# Side-chain changes in a minibinder against an Asticcacaulis hemerythrin-like protein

A glutamate at the middle of an acidic helical stripe marked the binding site on the target, a hemerythrin-like domain-containing protein from Asticcacaulis. All structures and binding effects described here were predicted by computation, not measured.

Target sequence: MDIYKYLKKDHDKVADLMEQVISTKDLSERQALFETIKLELSLHADTEEKTFYKAIDDATRSKAVEEKVEHANEEHDEIREYLGKLTKTPLTDELWIETFGEFKHSVAHHVEEEEGDIFEKAKKYLSQEEAVQLAKDMDALKKQAKKEMAVSAPAPLPAE

Starting binder, 64 residues: GLPELMRLIRHAIRIIDRIINIIEGGGGSPRDKKRIPVNLSRLDVLLVMIKVETKDTIRELRNQ

In silico complex, binder last:
Amino acid sequence: MDIYKYLKKDHDKVADLMEQVISTKDLSERQALFETIKLELSLHADTEEKTFYKAIDDATRSKAVEEKVEHANEEHDEIREYLGKLTKTPLTDELWIETFGEFKHSVAHHVEEEEGDIFEKAKKYLSQEEAVQLAKDMDALKKQAKKEMAVSAPAPLPAE
Amino acid sequence: GLPELMRLIRHAIRIIDRIINIIEGGGGSPRDKKRIPVNLSRLDVLLVMIKVETKDTIRELRNQ
């Protein structure tokens, strides 16, 4: 699996979770689904910046490519801001619904630009071997981050 | 139930009114063009919730 398939798999998972959030009336289930979105999307953005985006930045001095990566980082920050606002807004509030709609659009816009233009540009600079290694690196970083989160919690770990 | 469904429908109508106001208020600017897709996304979320609430309301009516 290369980085392009790895990232698309993550994007599809988040899109499915967002549909599940809006398709349930059970508030406990909706909260749990949203917590999963927060974890997965935050880890995706954090590890993508350290692996895929860094590799693209390192591979070229192209001003146009640097601007695309900078824009993608700004979109990640925007998404982080939406996650924060959603976290502090009650699930039954009309403001939550409107913020989630805006958040969903922001995620979809970012995904469309990434899977289109950014992937196209990355393939000009990254070999297939590098793309495979980046997927492994990103996966390892996500697994390490999840492990560190479990260790920092004093309560018993969830059953596996 | 019917009250929850009506509340969601009224909210969706308010989003539609926002879209109309953007268009009638001169929605040719780049900023206005970005506001329309955002409001369509909000409407989509509401329509999914309306569909779910409709199914729930039908189930409630069948159990009477």

That glutamate, target Glu98, lay between Glu94 and Glu102, beside a nonpolar patch containing Ile22 and Ile97. Binder helix 1 faced the Glu94 end of the stripe, while helix 2 ran across the target from His105 to Lys25. Each candidate was made from, and compared with, the parent sequence, meaning the best design up to that point. All changes were in the binder.

(1) Val48Thr + Lys55Pro altered helix 2, where Val48 rested against target Ile22 and Lys55 had no lasting contact with the target. Predicted affinity rose sharply, and this candidate became the parent sequence. Thr48 still met Ile22, Pro55 stayed off the target, and binder Ser41 shifted its packing from target His105 to Gly101. These small differences did not explain the gain, and neither change could be credited alone.

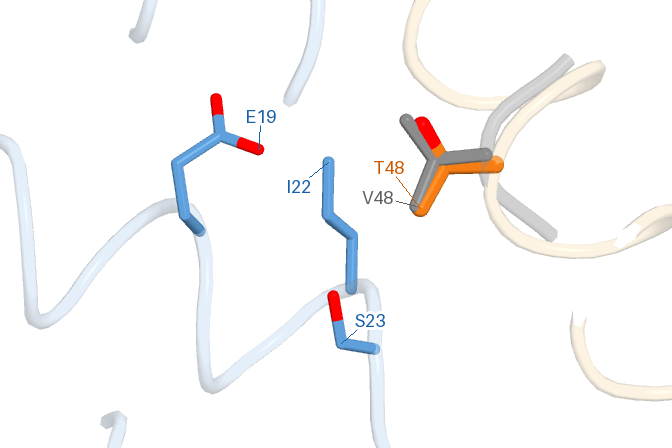
Val48Thr near target Glu19, Ile22 and Ser23, with the old side chain in gray, the new one in orange and target residues in blue. Dashes in these pictures mark polar contacts in a single prediction; some don't hold up in repeat predictions, and the text doesn't count them.

(2) Pro37Ala replaced a helix 2 proline that only grazed target His105. Predicted binding was reduced. Ala37 made no persistent contact, and although some packing appeared elsewhere, binder Val38 left His105 and binder Ser41 lost its hydrogen bond to the target Gly101 backbone. The helix may have settled differently on the site.

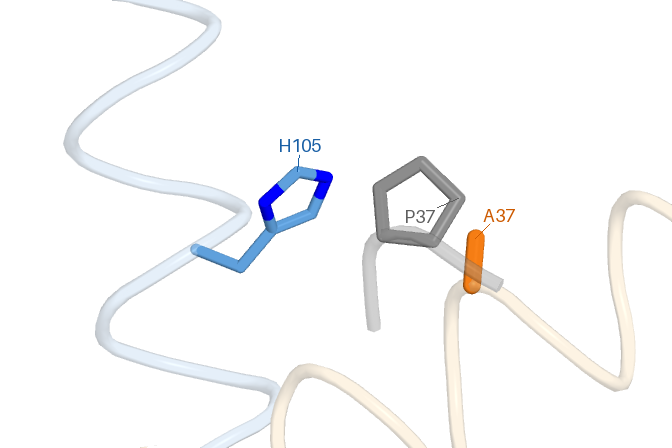
Pro37Ala beside target His105.

(3) Arg7Met + Ile15Ala changed two helix 1 residues that lightly brushed target Glu94 and Glu98, respectively. The result was a large predicted loss. Met7 lay against target Glu94 and Ile97, Ala15 made no regular contact, and the salt bridge from binder Arg14 to Glu94 disappeared. Weaker charge pairing with the acidic stripe was a plausible cause, but the two changes were not separated.

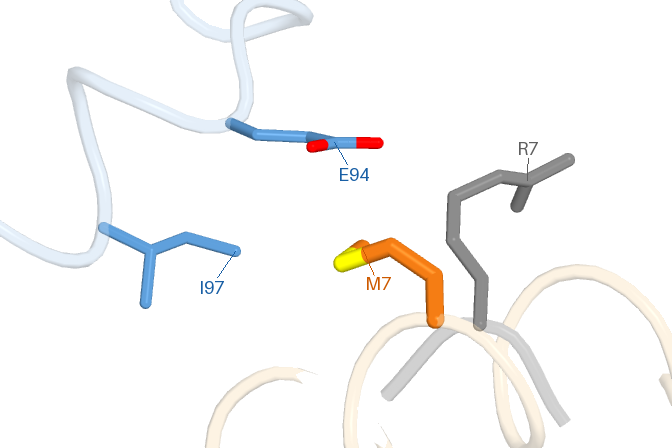
Arg7Met with target Glu94 and Ile97.

(4) Arg18Val exchanged a helix 1 arginine that formed a salt bridge with target Glu98. The modelled interaction became much weaker. Val18 did not engage the target, and binder Arg42 lost its hydrogen bond to the Glu98 backbone. The position probably needed a long, positively charged side chain to reach the carboxylate, and valine offered neither length nor charge.

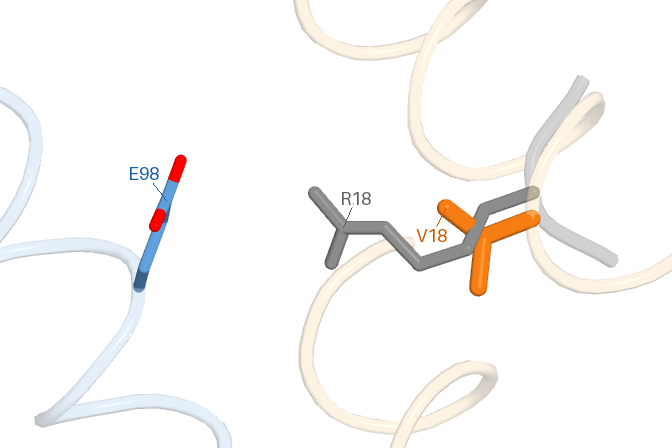
Arg18Val and target Glu98.

(5) His11Arg + Met49Phe involved both helices. His11 touched target Glu94, Ile97 and Glu98 and hydrogen-bonded to the last, while Met49 lay across target Ile22 and Ile97. The pair was predicted to be severely damaging. The binder could not be placed reliably, leaving no new contacts to interpret. A longer arginine or a rigid aromatic ring might have crowded the interface, but the responsible change remained unknown.

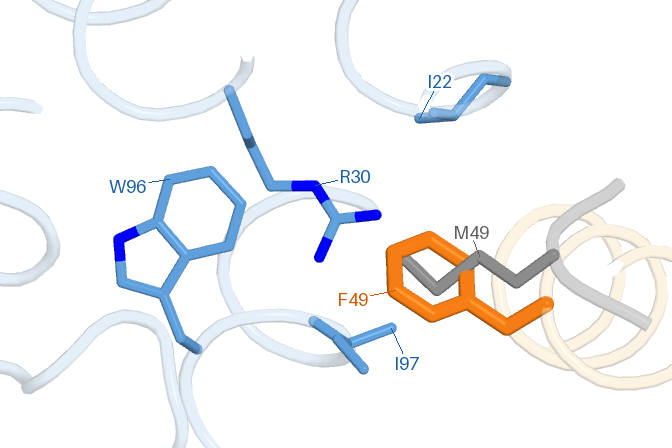
Met49Phe among target Ile22, Arg30, Trp96 and Ile97.

(6) Val38His + Asp44Glu modified helix 2. Val38 contacted target Glu102 and His105, and Asp44 formed a salt bridge with target Lys104 while sitting near the like charge of target Glu19. Predicted affinity fell steeply. His38 retained only Glu102, Glu44 scarcely reached Lys104, and binder Ser41 and Arg42 lost their hydrogen bonds to the target backbone, with Ser41 bonding to His105 instead. Added bulk may have displaced this stretch of helix.

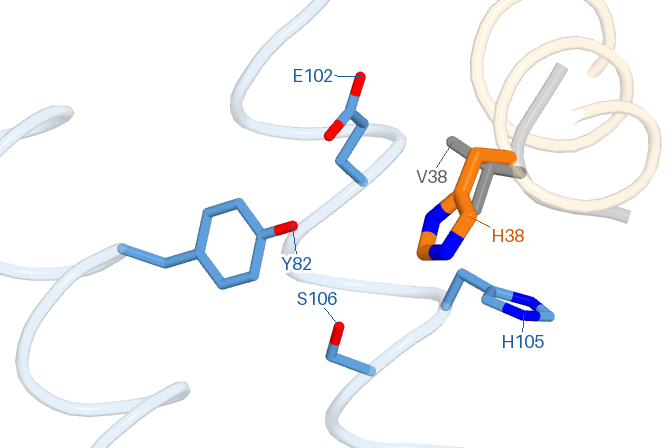
Val38His with target Tyr82, Glu102, His105 and Ser106.

(7) Arg42Asn + Val45Trp changed the middle of helix 2. Arg42 formed salt bridges with target Glu98 and Glu102, hydrogen-bonded to the Glu98 backbone and lay against Gly101, whereas Val45 touched target Ile22. A large predicted loss followed, and no dependable bound arrangement emerged. Short, neutral asparagine could not reproduce the salt bridges and tryptophan may have been too large, so either change could have been responsible.

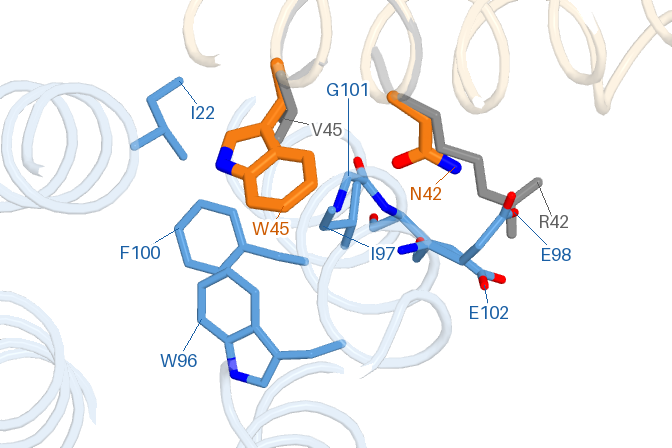
Arg42Asn + Val45Trp laid onto the earlier design's pose, near target Ile22, Trp96, Glu98 and Glu102.

(8) Arg10Asn + Pro37Ala combined a change at helix 1 Arg10, which had no sustained target contact, with replacement of the proline skirting target His105. Predicted binding was essentially unchanged, and the parent sequence was kept. Neither new residue engaged the target, and binder Ser41 lost its packing against target Gly101 but kept the hydrogen bond. The contacts did not reveal why Pro37Ala fared better in this combination than alone.

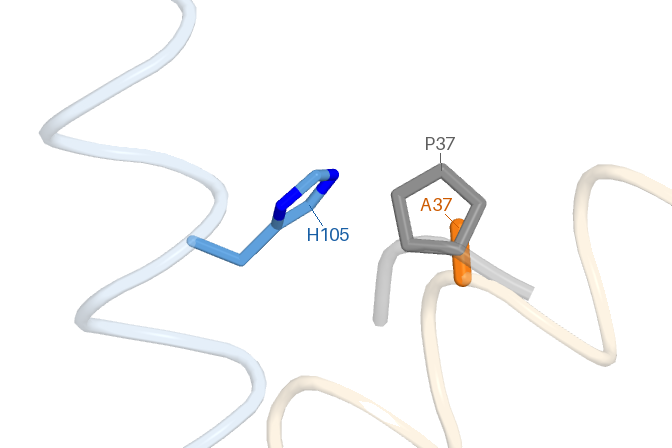
Pro37Ala near target His105.

(9) Asp44Glu alone lengthened the acidic side chain that paired with target Lys104 near target Glu19. It was predicted to be tolerated, without a gain, and was not adopted. Glu44 only brushed Lys104 but was no longer close to Glu19, so lost attraction and relieved repulsion may have cancelled. This implicated Val38His in the loss for candidate 6, either by itself or through the combination.

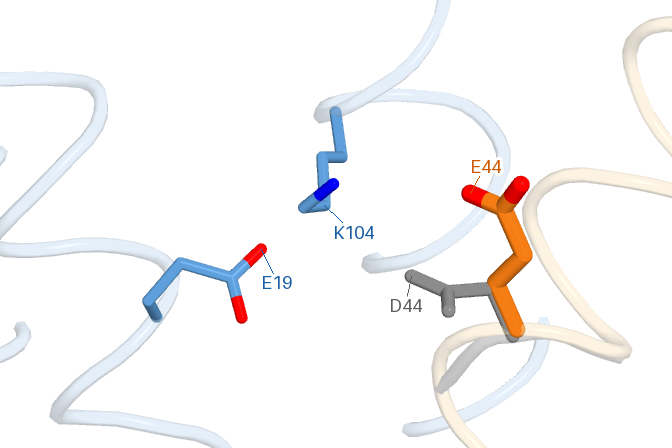
Asp44Glu with target Glu19 and Lys104.

(10) Lys34His replaced a helix 2 lysine that had no regular partner on the target. Predicted affinity stayed about level, and the change was not carried forward. His34 also remained clear of the target, suggesting that this position contributed little to the interface.

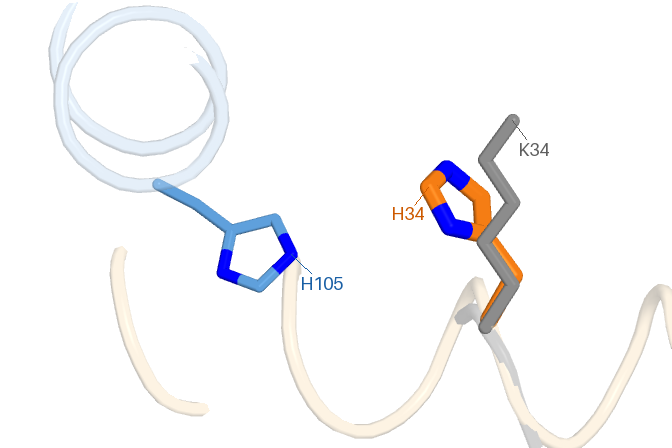
Lys34His and target His105.

(11) Asp56Ala changed an aspartate toward the end of helix 2 that lay against target Lys25 and formed a salt bridge with it. The modelled interaction was about as strong as before, so the parent sequence stood. Ala56 still touched Lys25, without the charge pairing. A salt bridge at the rim often contributes little because water competes for both charges, and binder Glu53 already paired with the same lysine.

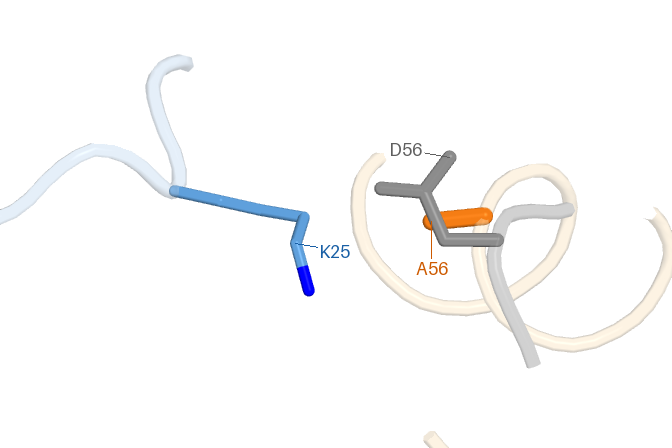
Asp56Ala beside target Lys25.

(12) Arg14Lys + Arg42Phe replaced the helix 1 arginine paired with target Glu94 and the helix 2 arginine bridging target Glu98 and Glu102. Predicted binding was greatly reduced, and the binder's position on the target became uncertain. Lysine preserved a positive charge, whereas phenylalanine could not form salt bridges. Together with candidate 7, this suggested a need for Arg42, although neither candidate isolated it.

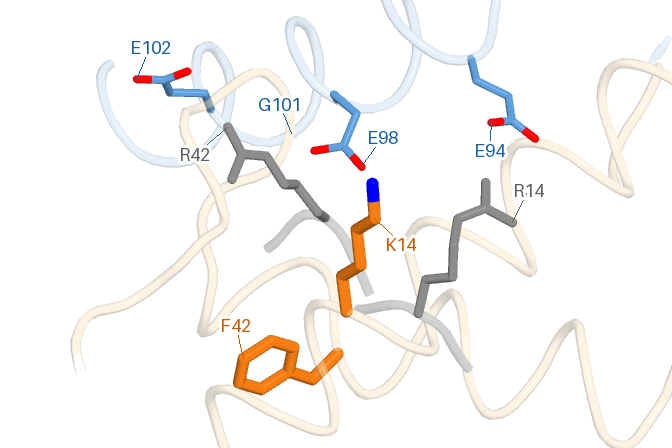
Arg14Lys + Arg42Phe laid onto the earlier design's pose, with target Glu94, Glu98, Gly101 and Glu102.

(13) Arg14Asn changed only the helix 1 partner in the salt bridge with target Glu94. The predicted loss was large. Asn14 made no lasting contact, and the only other difference was that binder Ser41 stopped packing against target Gly101. The missing charge pair was therefore the likeliest cause, with asparagine too short and uncharged to substitute.

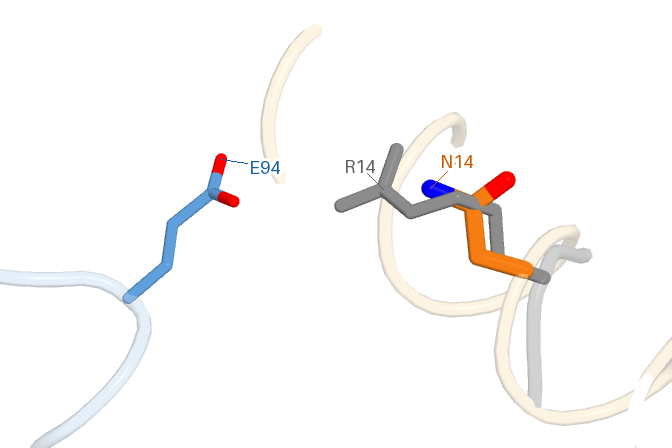
Arg14Asn and target Glu94.

(14) His11Leu replaced the histidine that sat against target Glu94, Ile97 and Glu98 and hydrogen-bonded to Glu98. Predicted affinity fell. Leu11 touched only Glu94, and binder Arg42 lost its salt bridge with Glu98. New contacts elsewhere, including a hydrogen bond from binder Arg7 to the target Thr92 backbone, did not compensate. Histidine probably suited this boundary between acidic and nonpolar surface because its ring could both pack and donate a hydrogen bond.

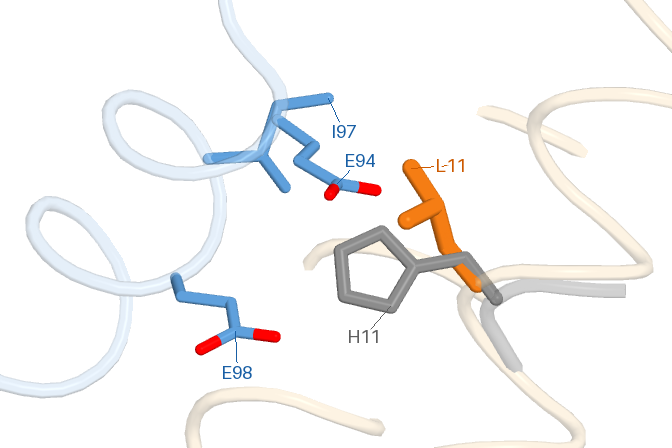
His11Leu among target Glu94, Ile97 and Glu98.

(15) Val45Met lengthened a helix 2 side chain that touched target Ile22. The modelled interaction weakened. Met45 reached target Trp96, Ile97 and Phe100 as well as Ile22, but binder Asp44 lost its salt bridge with target Lys104, and binder Ser41 no longer packed against target Gly101. The longer side chain may have gained its nonpolar contacts at the expense of the helix's overall fit.

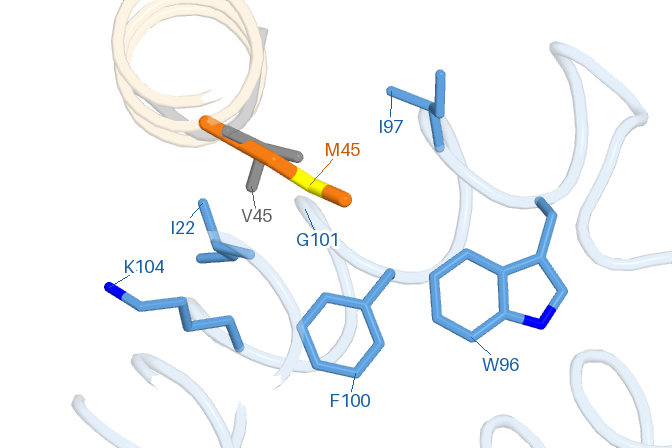
Val45Met with target Ile22, Trp96, Ile97, Phe100, Gly101 and Lys104.

(16) Pro37Lys replaced the helix 2 proline that made glancing contact with target His105. The change was predicted to be advantageous and entered the parent sequence. Lys37 lay against His105, with no new salt bridge. Since alanine had brought no gain here, the benefit probably came from lysine's reach, and perhaps its charge, more than from simply removing proline.

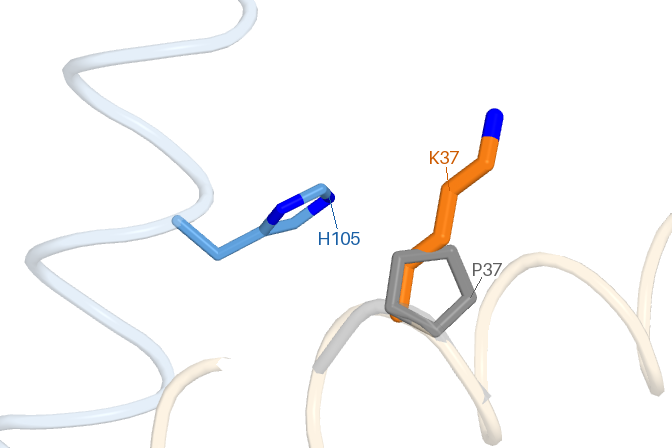
Pro37Lys beside target His105.

Candidate 16 was the best design overall. It carried Pro37Lys + Val48Thr + Lys55Pro, its interface was modelled with confidence, and its predicted binding was greatly improved over the start.

Final binder: GLPELMRLIRHAIRIIDRIINIIEGGGGSPRDKKRIKVNLSRLDVLLTMIKVETPDTIRELRNQ

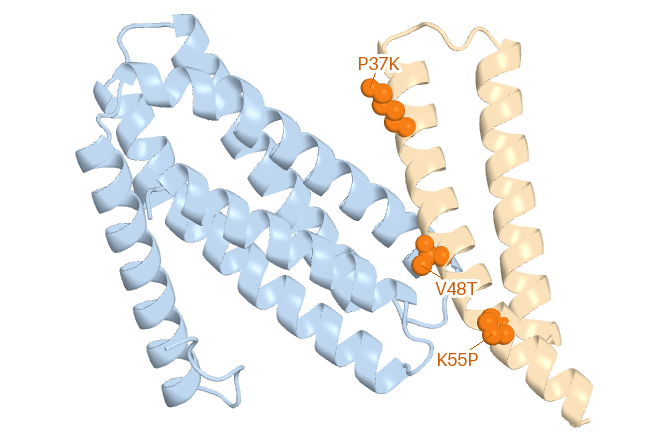
The final complex, with the target in pale blue, the binder in pale orange and side chains that differ from the start as orange spheres.

The predictions favored a binder that met the target's acidic stripe with long, positively charged side chains. The clearest cases were binder Arg14 against target Glu94 and binder Arg18 against target Glu98, supported by the packing and hydrogen bond of binder His11. Binder Arg42, spanning target Glu98 and Glu102, also appeared important, although it was never changed alone.

Along binder helix 2, the predictions favored lysine at position 37 against target His105 and compact valines at positions 38 and 45. Binder Leu46 and Met49 helped cover the nonpolar patch but were not tested individually, and Thr48 and Pro55 were supported only as a pair. Binder positions 34, 44 and 56 tolerated the single changes tried. The predictions argued against removing positive charge opposite the glutamates, replacing His11 with a purely nonpolar residue, or adding bulk where helix 2 already lay close to the target, even when that bulk made more contacts.